Biochemist: The target is L-2-amino-thiazoline-4-carboxylic acid hydrolase: MKEKPDYEKYPVSEEEMGKRYKNWTMSLARQMVTLYQVGKEIGGDKFVERLKEVYREQGRKDAYMWMKLSGSKPEDFKDCTGLSKLQDFIDDGFANFWNGYIENTPQAFEKELNTCPLTKIWSQEPDLCAVLLRENFAGVLETLNPKFTSEGFSKLLTRGDKCCRFRIELEK

The starting design is a 71-residue minibinder: MKKFLSYILDFFRLFFYLLFSAKDPVKAYRVMQLFFYSGGGISYERIMYYLFFAKSAKDVKRLDDEYWEES

Computed backbone of the complex, before any changes:
């Protein structure tokens, strides 16, 4: 039997909610660095490869969720135009840190992100974005259209670059 | 054990999207609160639906109240 959550049992003001959200997300970001470091210490390359597999599979599942939420269909992803529309939907739903298109054509999608709340924290493990976000994106992309290819991030804020850049191309 | 691992993995999936949800941190807090209070009782897809389509933290409550009334 389902029970309705009683999230008003201990009421919290909207101002306090905003503060708690920011504190929780920053704390979790720090914990992810710690867990990643410990996982690598114990399991080495096997841990990293398993983590990549898990997030890639989650990306495959997320592709169907994104289509459902956005109202898009598989035929919308015959080229990169559909990716740009999907990315715009996702960006509208989340915090819109500056997100400029370097390229936005049917053959290529390249975006730039010039600020990220994780930069300071995840700089301790600059490749953590490459393991988690890169593989998740790859899972989404291969599910939407196996002809979408990406070499991942060419620039990363966590490595000291002035932005993050991520490029996707439609394979001929 | 499989249920617990699934809940943990869904938490990390949700956490990724919440990291970029500074646009409306009050709404994001309510969505995160629902995920934790449900203990796996509300699907990840429904949680993401609230994150995208709720207009405010109050609207999250309204949408969730409607869900419970219908079920």
């Amino acid at each position: 039997m389902k029970e309705k959550p009683d999230y008003e049992k201990y009421p919290v003001s909207e101002e306090e909610m905003g503060k708690r959200y920011k504190n929780w997300t920053m704390s979790l970001a720090r914990q992810m660095v710690t867990l990643y470091q410990v996982g690598k210490e114990i399991g080495g390359d096997k841990f990293v490869e398993r983590l990549k597999e898990v997030y890639r599979e989650q990306g495959r599942k997320d592709a169907y969720m994104w289509m459902k939420l956005s109202g898009s269909k598989p035929e919308d992803f015959k080229d990169c135009t559909g990716l740009s529309k999907l990315q715009d939907f996702i960006d509208d739903g989340f915090a819109n840190f500056w997100n400029g298109y370097i390229e936005n054509t049917p053959q290529a999608f390249e975006k730039e992100l010039n600020t990220c709340p994780l930069t300071k924290i995840w700089s301790q493990e600059p490749d953590l974005c490459a393991v988690l976000l890169r593989e998740n994106f790859a899972g989404v992309l291969e599910t939407l259209n196996p002809k979408f290819t990406s070499e991942g991030f060419s620039k990363l804020l966590t490595r000291g670059d002035k932005c993050c850049r991520f490029r996707i191309e439609l394979e001929k | 054990m499989k249920k617990f691992l699934s809940y943990i993995l869904d938490f990390f999936r949700l956490f990724f999207y919440l990291l970029f949800s500074a646009k409306d941190p009050v709404k994001a807090y309510r969505v995160m609160q629902l995920f934790f209070y449900s203990g796996g009782g509300i699907s990840y897809e429904r949680i993401m639906y609230y994150l995208f389509f709720a207009k405010s933290a109050k609207d999250v409550k309204r949408l969730d109240d409607e869900y419970w009334e219908e079920s």

Where does it sit?

Structural biologist: Binder helix 1 lies against target Y21, L28, M32 and L118, helix 2 against M17 and Y21, helix 3 against W66, F89 and F94, and helix 4 near the N-terminus. All structures and binding effects here are computed, not measured.

Biochemist: Mutations are in the binder, and the residues they touch are the target's. Each trial modifies the template, the best design so far. F12 touches M32, and A28 touches Y21. Is binding impaired by F12N with A28M?

Structural biologist: No, it's predicted to be preserved, and the template stays. N12 hydrogen-bonds to Y55 and Q58, perhaps offsetting the lost hydrophobic contact, while position 28 keeps Y21.

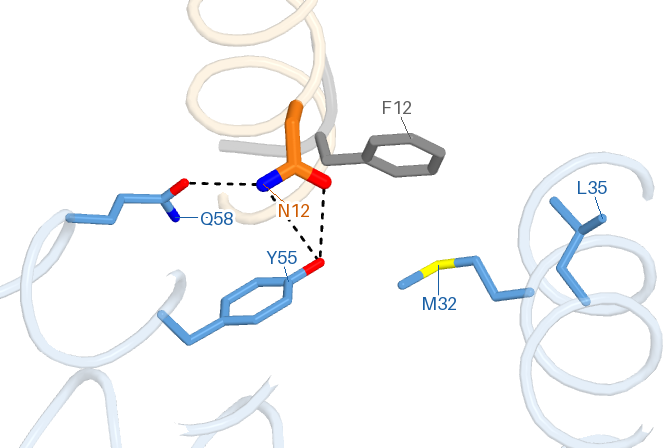
F12N near target M32, Y55 and Q58, with the old side chain gray, the new orange and target residues blue. Here and below, any dashes link polar atoms that lie close in one sampled model; some don't hold up in repeat predictions, and the text doesn't count them.

Biochemist: Y29 meets M17, R20, Y21 and W24; L34 meets Y7; L51 grazes F94. Will the target be bound less tightly after Y29L, L34M and L51I?

Structural biologist: Yes, less tightly in the prediction. M34 keeps Y7 and I51 settles against F94, but L29 loses R20 and Y21. That loss may matter, though no mutation is isolated.

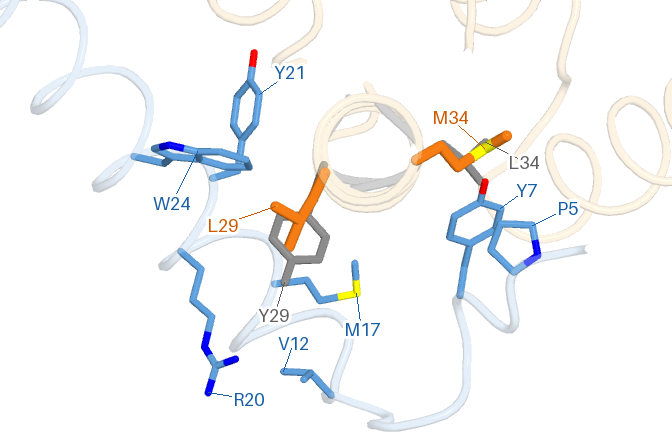
Y29L and L34M with target Y7, M17, R20, Y21 and W24.

Biochemist: L19, in helix 1, contacts T25 and L118. Is L19V with Y29V predicted to be the better binder?

Structural biologist: No, comparable, so the template stands. V19 adds P117 and a backbone hydrogen bond to Y21. V29 keeps M17, Y21 and W24, suggesting that an aromatic ring is dispensable there.

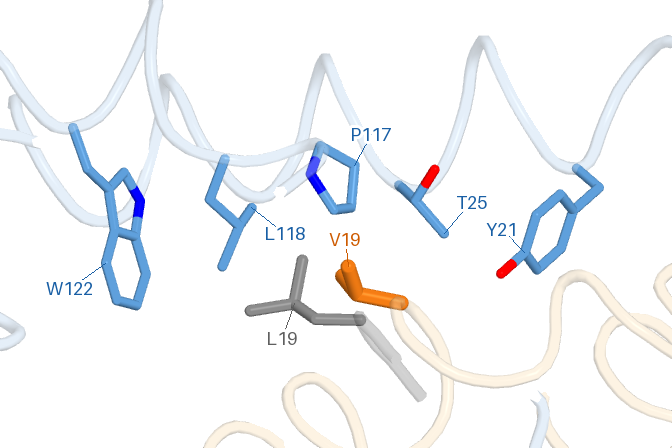
L19V with target Y21, T25, P117 and L118.

Biochemist: F15 lies against T25, L28, A29 and M32, and loop residue S21 against F94. Do F15M and S21Q improve binding?

Structural biologist: Yes, predicted binding goes up, making this the template. M15 keeps only L28, Q21 reaches P117, and binder F16 gains N136. Binder L19 now meets L28 too, so a slimmer residue 15 may let helix 1 settle differently, but either mutation could be responsible.

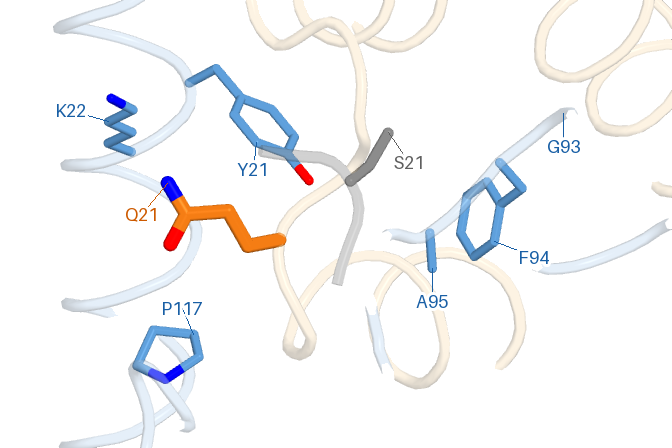
S21Q with target Y21, F94 and P117.

Biochemist: F36 skims W24, and D64 forms a salt bridge with K4. How would F36L and D64F change engagement?

Structural biologist: Predicted engagement is essentially unchanged, and neither is kept. L36 rests on W24 and F64 on K4 and P5, possibly compensating for the salt bridge.

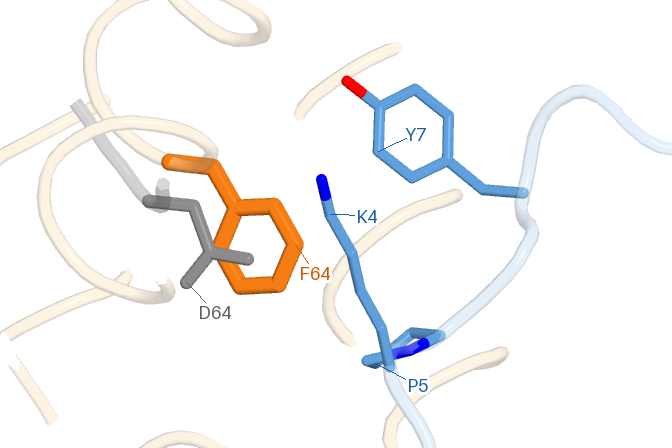
D64F with target K4, P5 and Y7.

Biochemist: L19 now sits among L28, A29, M32, L118 and W122. A22 touches Y21, and P25 touches Y21 and K22. Do L19E, A22H and P25V impair binding?

Structural biologist: Yes, the prediction is impaired binding. E19 hydrogen-bonds to T25 and Y21 but keeps only L118 from that pocket, H22 leaves Y21, and V25 meets G18 and Y21. A carboxylate probably suits such hydrophobic surroundings poorly.

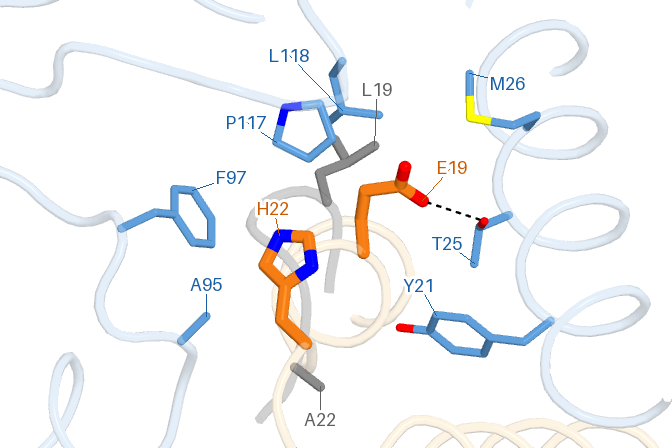
L19E and A22H near target Y21, T25, A95 and L118, with the old binder laid onto the new pose.

Biochemist: In helix 3, Y49 touches L69, and F53 touches L69 and F89. Will binding be looser after L19W, Y49H and F53W?

Structural biologist: Yes, far looser by prediction. All three retain their partners, and both tryptophans add hydrogen bonds to the target backbone. However, binder F16 loses Y55, L132 and N136, so the added bulk may displace helix 1.

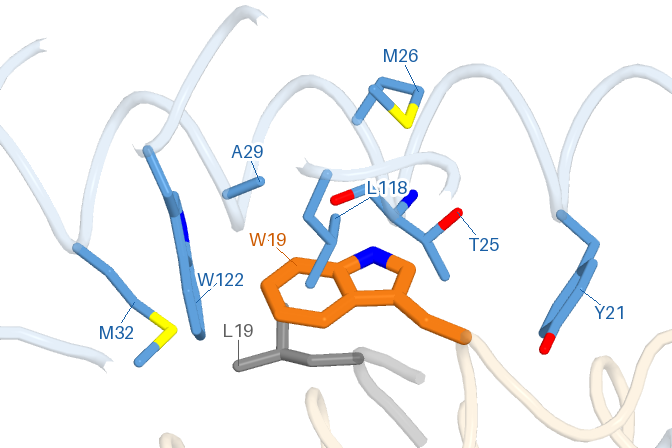
L19W with target T25, A29, M32, L118 and W122.

Biochemist: A57, in helix 4, only brushes M17. Is the variant combining L19M, F53N and A57K the better binder?

Structural biologist: Yes, predicted better, and it becomes the template. M19 keeps leucine's pocket contacts. N53 gives up hydrophobic packing but hydrogen-bonds to the L69 backbone, while K57 lies against M17 and forms a salt bridge with E14. Methionine's flexibility and the charge pair are both plausible contributors.

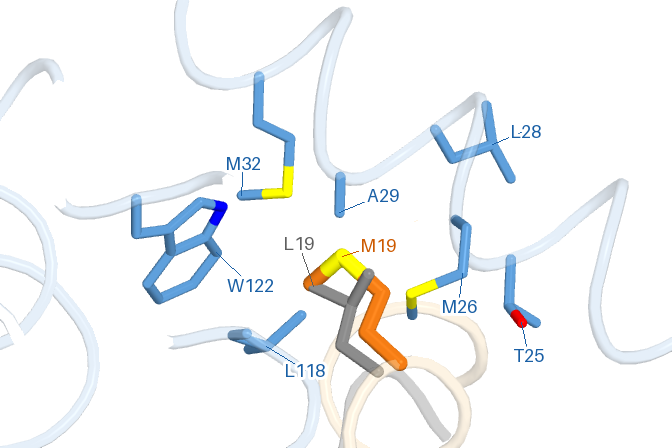
L19M with target L28, A29, M32, L118 and W122.

Biochemist: Binder M32 touches Y21, and F52 nestles among W66, F89, I90, G93 and F94. Do M32L and F52Q improve binding?

Structural biologist: No, it's predicted to bind worse. L32 only grazes Y21. Q52 hydrogen-bonds to the F89 backbone but loses I90 and G93; an amide probably fills this aromatic pocket less well than a ring.

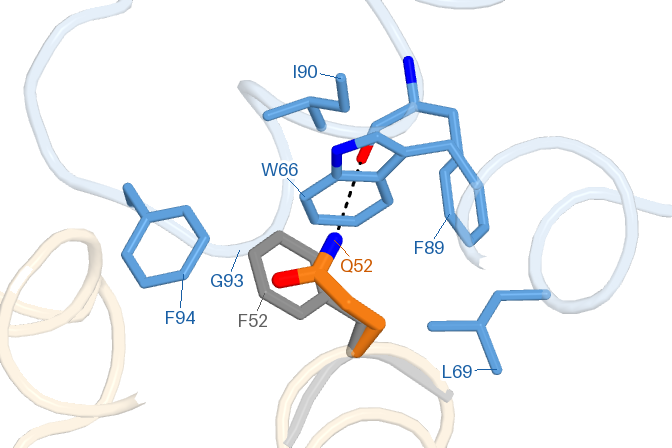
F52Q with target W66, F89, I90, G93 and F94.

Biochemist: L34 contacts P5 and Y7, while F36 has no stable partner. How would L34I and F36Q, together with F52Q, change engagement?

Structural biologist: They weaken predicted engagement. I34 loses P5, Q36 hardly reaches W24, and Q52 again loses I90 and G93. The shared F52Q is the likeliest cause.

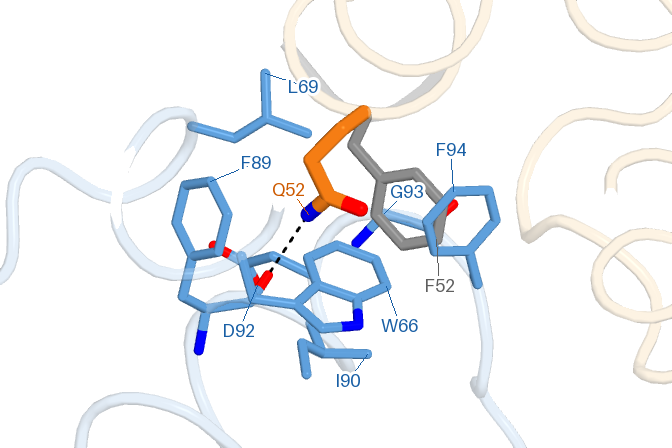
F52Q amid target W66, F89, I90 and F94.

Biochemist: L18 rests against Y21 and makes a backbone hydrogen bond to it. Q33 touches Y7. Is binding impaired by L18S and Q33N?

Structural biologist: Yes, severely in the prediction. S18 loses the hydrogen bond and only skims Y21, while N33 loses Y7. Both side chains may be too short.

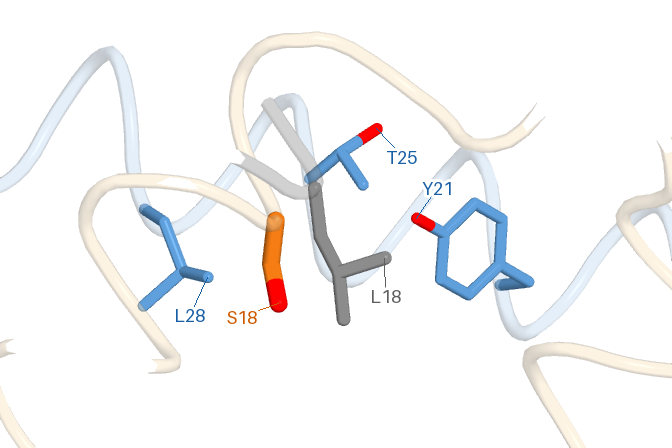
L18S with target Y21, T25 and L28.

Biochemist: R30 touches Y7, and loop residue I42 has no lasting contact. Will the target be held less tightly after L18Y, R30E and I42F?

Structural biologist: Yes, much less tightly, as modelled. Y18 meets Y21 and L28 but lacks the backbone hydrogen bond. E30 loses Y7, and F42 still has no partner. Extra bulk at 18 may disturb the fit, though the mutations can't be separated.

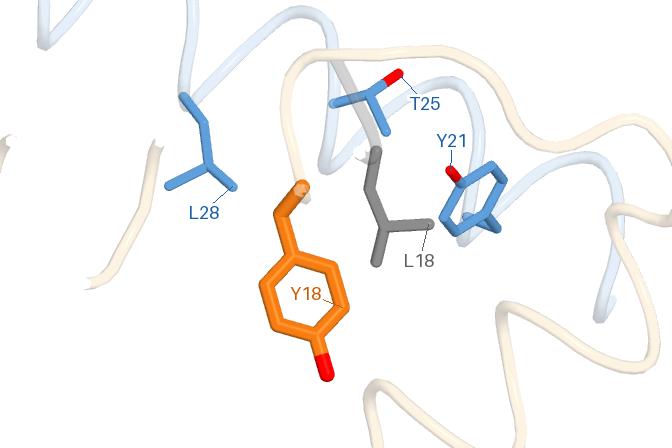
L18Y with target Y21, T25 and L28.

Biochemist: M19 occupies its hydrophobic pocket, and K57 pairs with E14. Is M19L with K57E the better binder?

Structural biologist: No, predicted worse. L19 touches just T25 and L118, and E57 puts a negative charge beside E14. This suggests that M19, K57 or both contribute to the earlier gain.

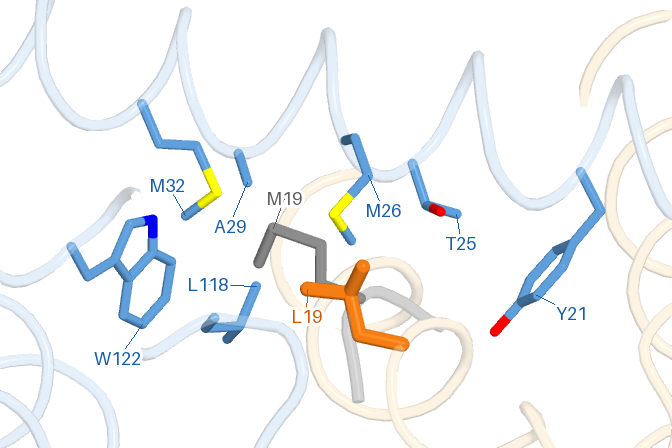
M19L with target T25, A29, M32, L118 and W122.

Biochemist: D65 forms a salt bridge with K4. Does D65V, with F52Q in the aromatic pocket, improve binding?

Structural biologist: No, predicted binding is far worse. V65 loses K4, and Q52 keeps only W66 and F89. The drop exceeds those of the other F52Q variants, hinting that the salt bridge matters.

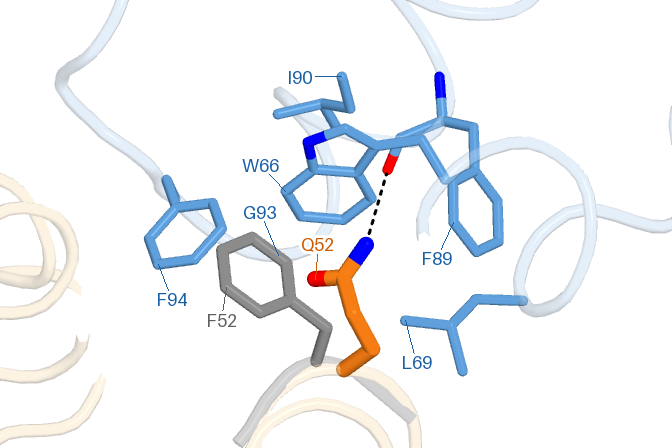
F52Q beside target W66, F89 and F94.

Biochemist: V26, in helix 2, touches E14. How would V26F, with L18I beside Y21, change engagement?

Structural biologist: They greatly weaken predicted engagement. I18 keeps both its packing and its hydrogen bond with Y21, and F26 adds M17, so these contacts don't explain it. Binder F16 loses L132 and N136, perhaps reflecting a shifted helix.

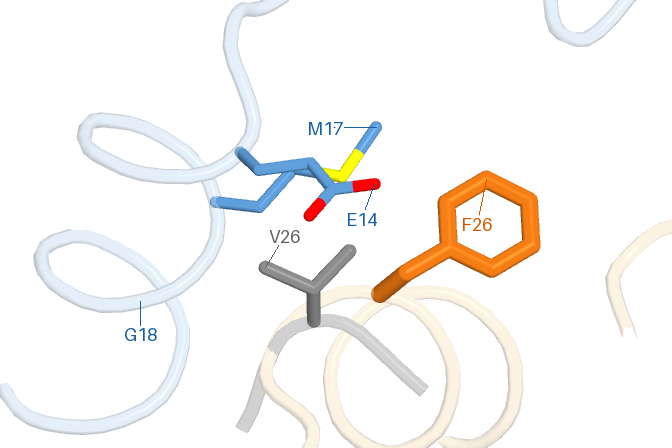
V26F with target E14, M17 and G18.

Biochemist: Which design is best overall?

Structural biologist: The one carrying F15M, L19M, S21Q, F53N and A57K, predicted to bind far better than the start, with a confidently modelled interface: MKKFLSYILDFFRLMFYLMFQAKDPVKAYRVMQLFFYSGGGISYERIMYYLFNAKSKKDVKRLDDEYWEES

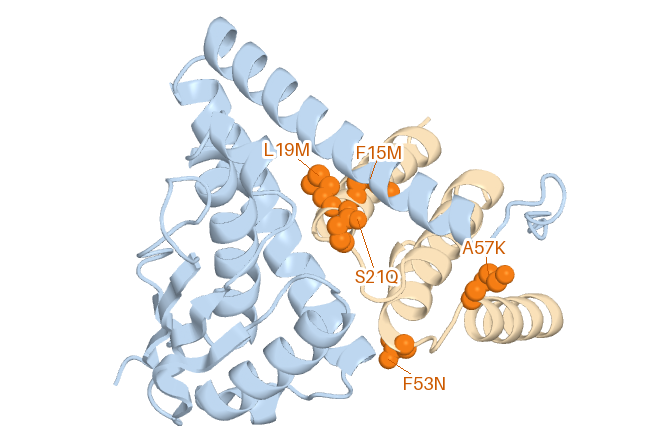
The final complex, with the target pale blue, the binder pale orange and side chains that differ from the start as orange spheres.

Biochemist: So what does this target want from a binder?

Structural biologist: The predictions favor a hydrophobic helix 1: F16 against Y55, L132 and L133, leucine at 18 against Y21, flexible methionine at 19 among L28, M32, L118 and W122, and F20 against F94 and F97. They favor the slimmer M15 together with Q21 in the loop, an aromatic ring at 52 between W66 and F94, and N53 bonding to the L69 backbone. Charges should be complementary, with K57 facing target E14 and D65 facing K4.

They argue against serine, tyrosine or isoleucine at 18, glutamate or tryptophan at 19, glutamine at 52, an acid at 57 and loss of the acid at 65. Every trial combines mutations, so each of these preferences remains an inference.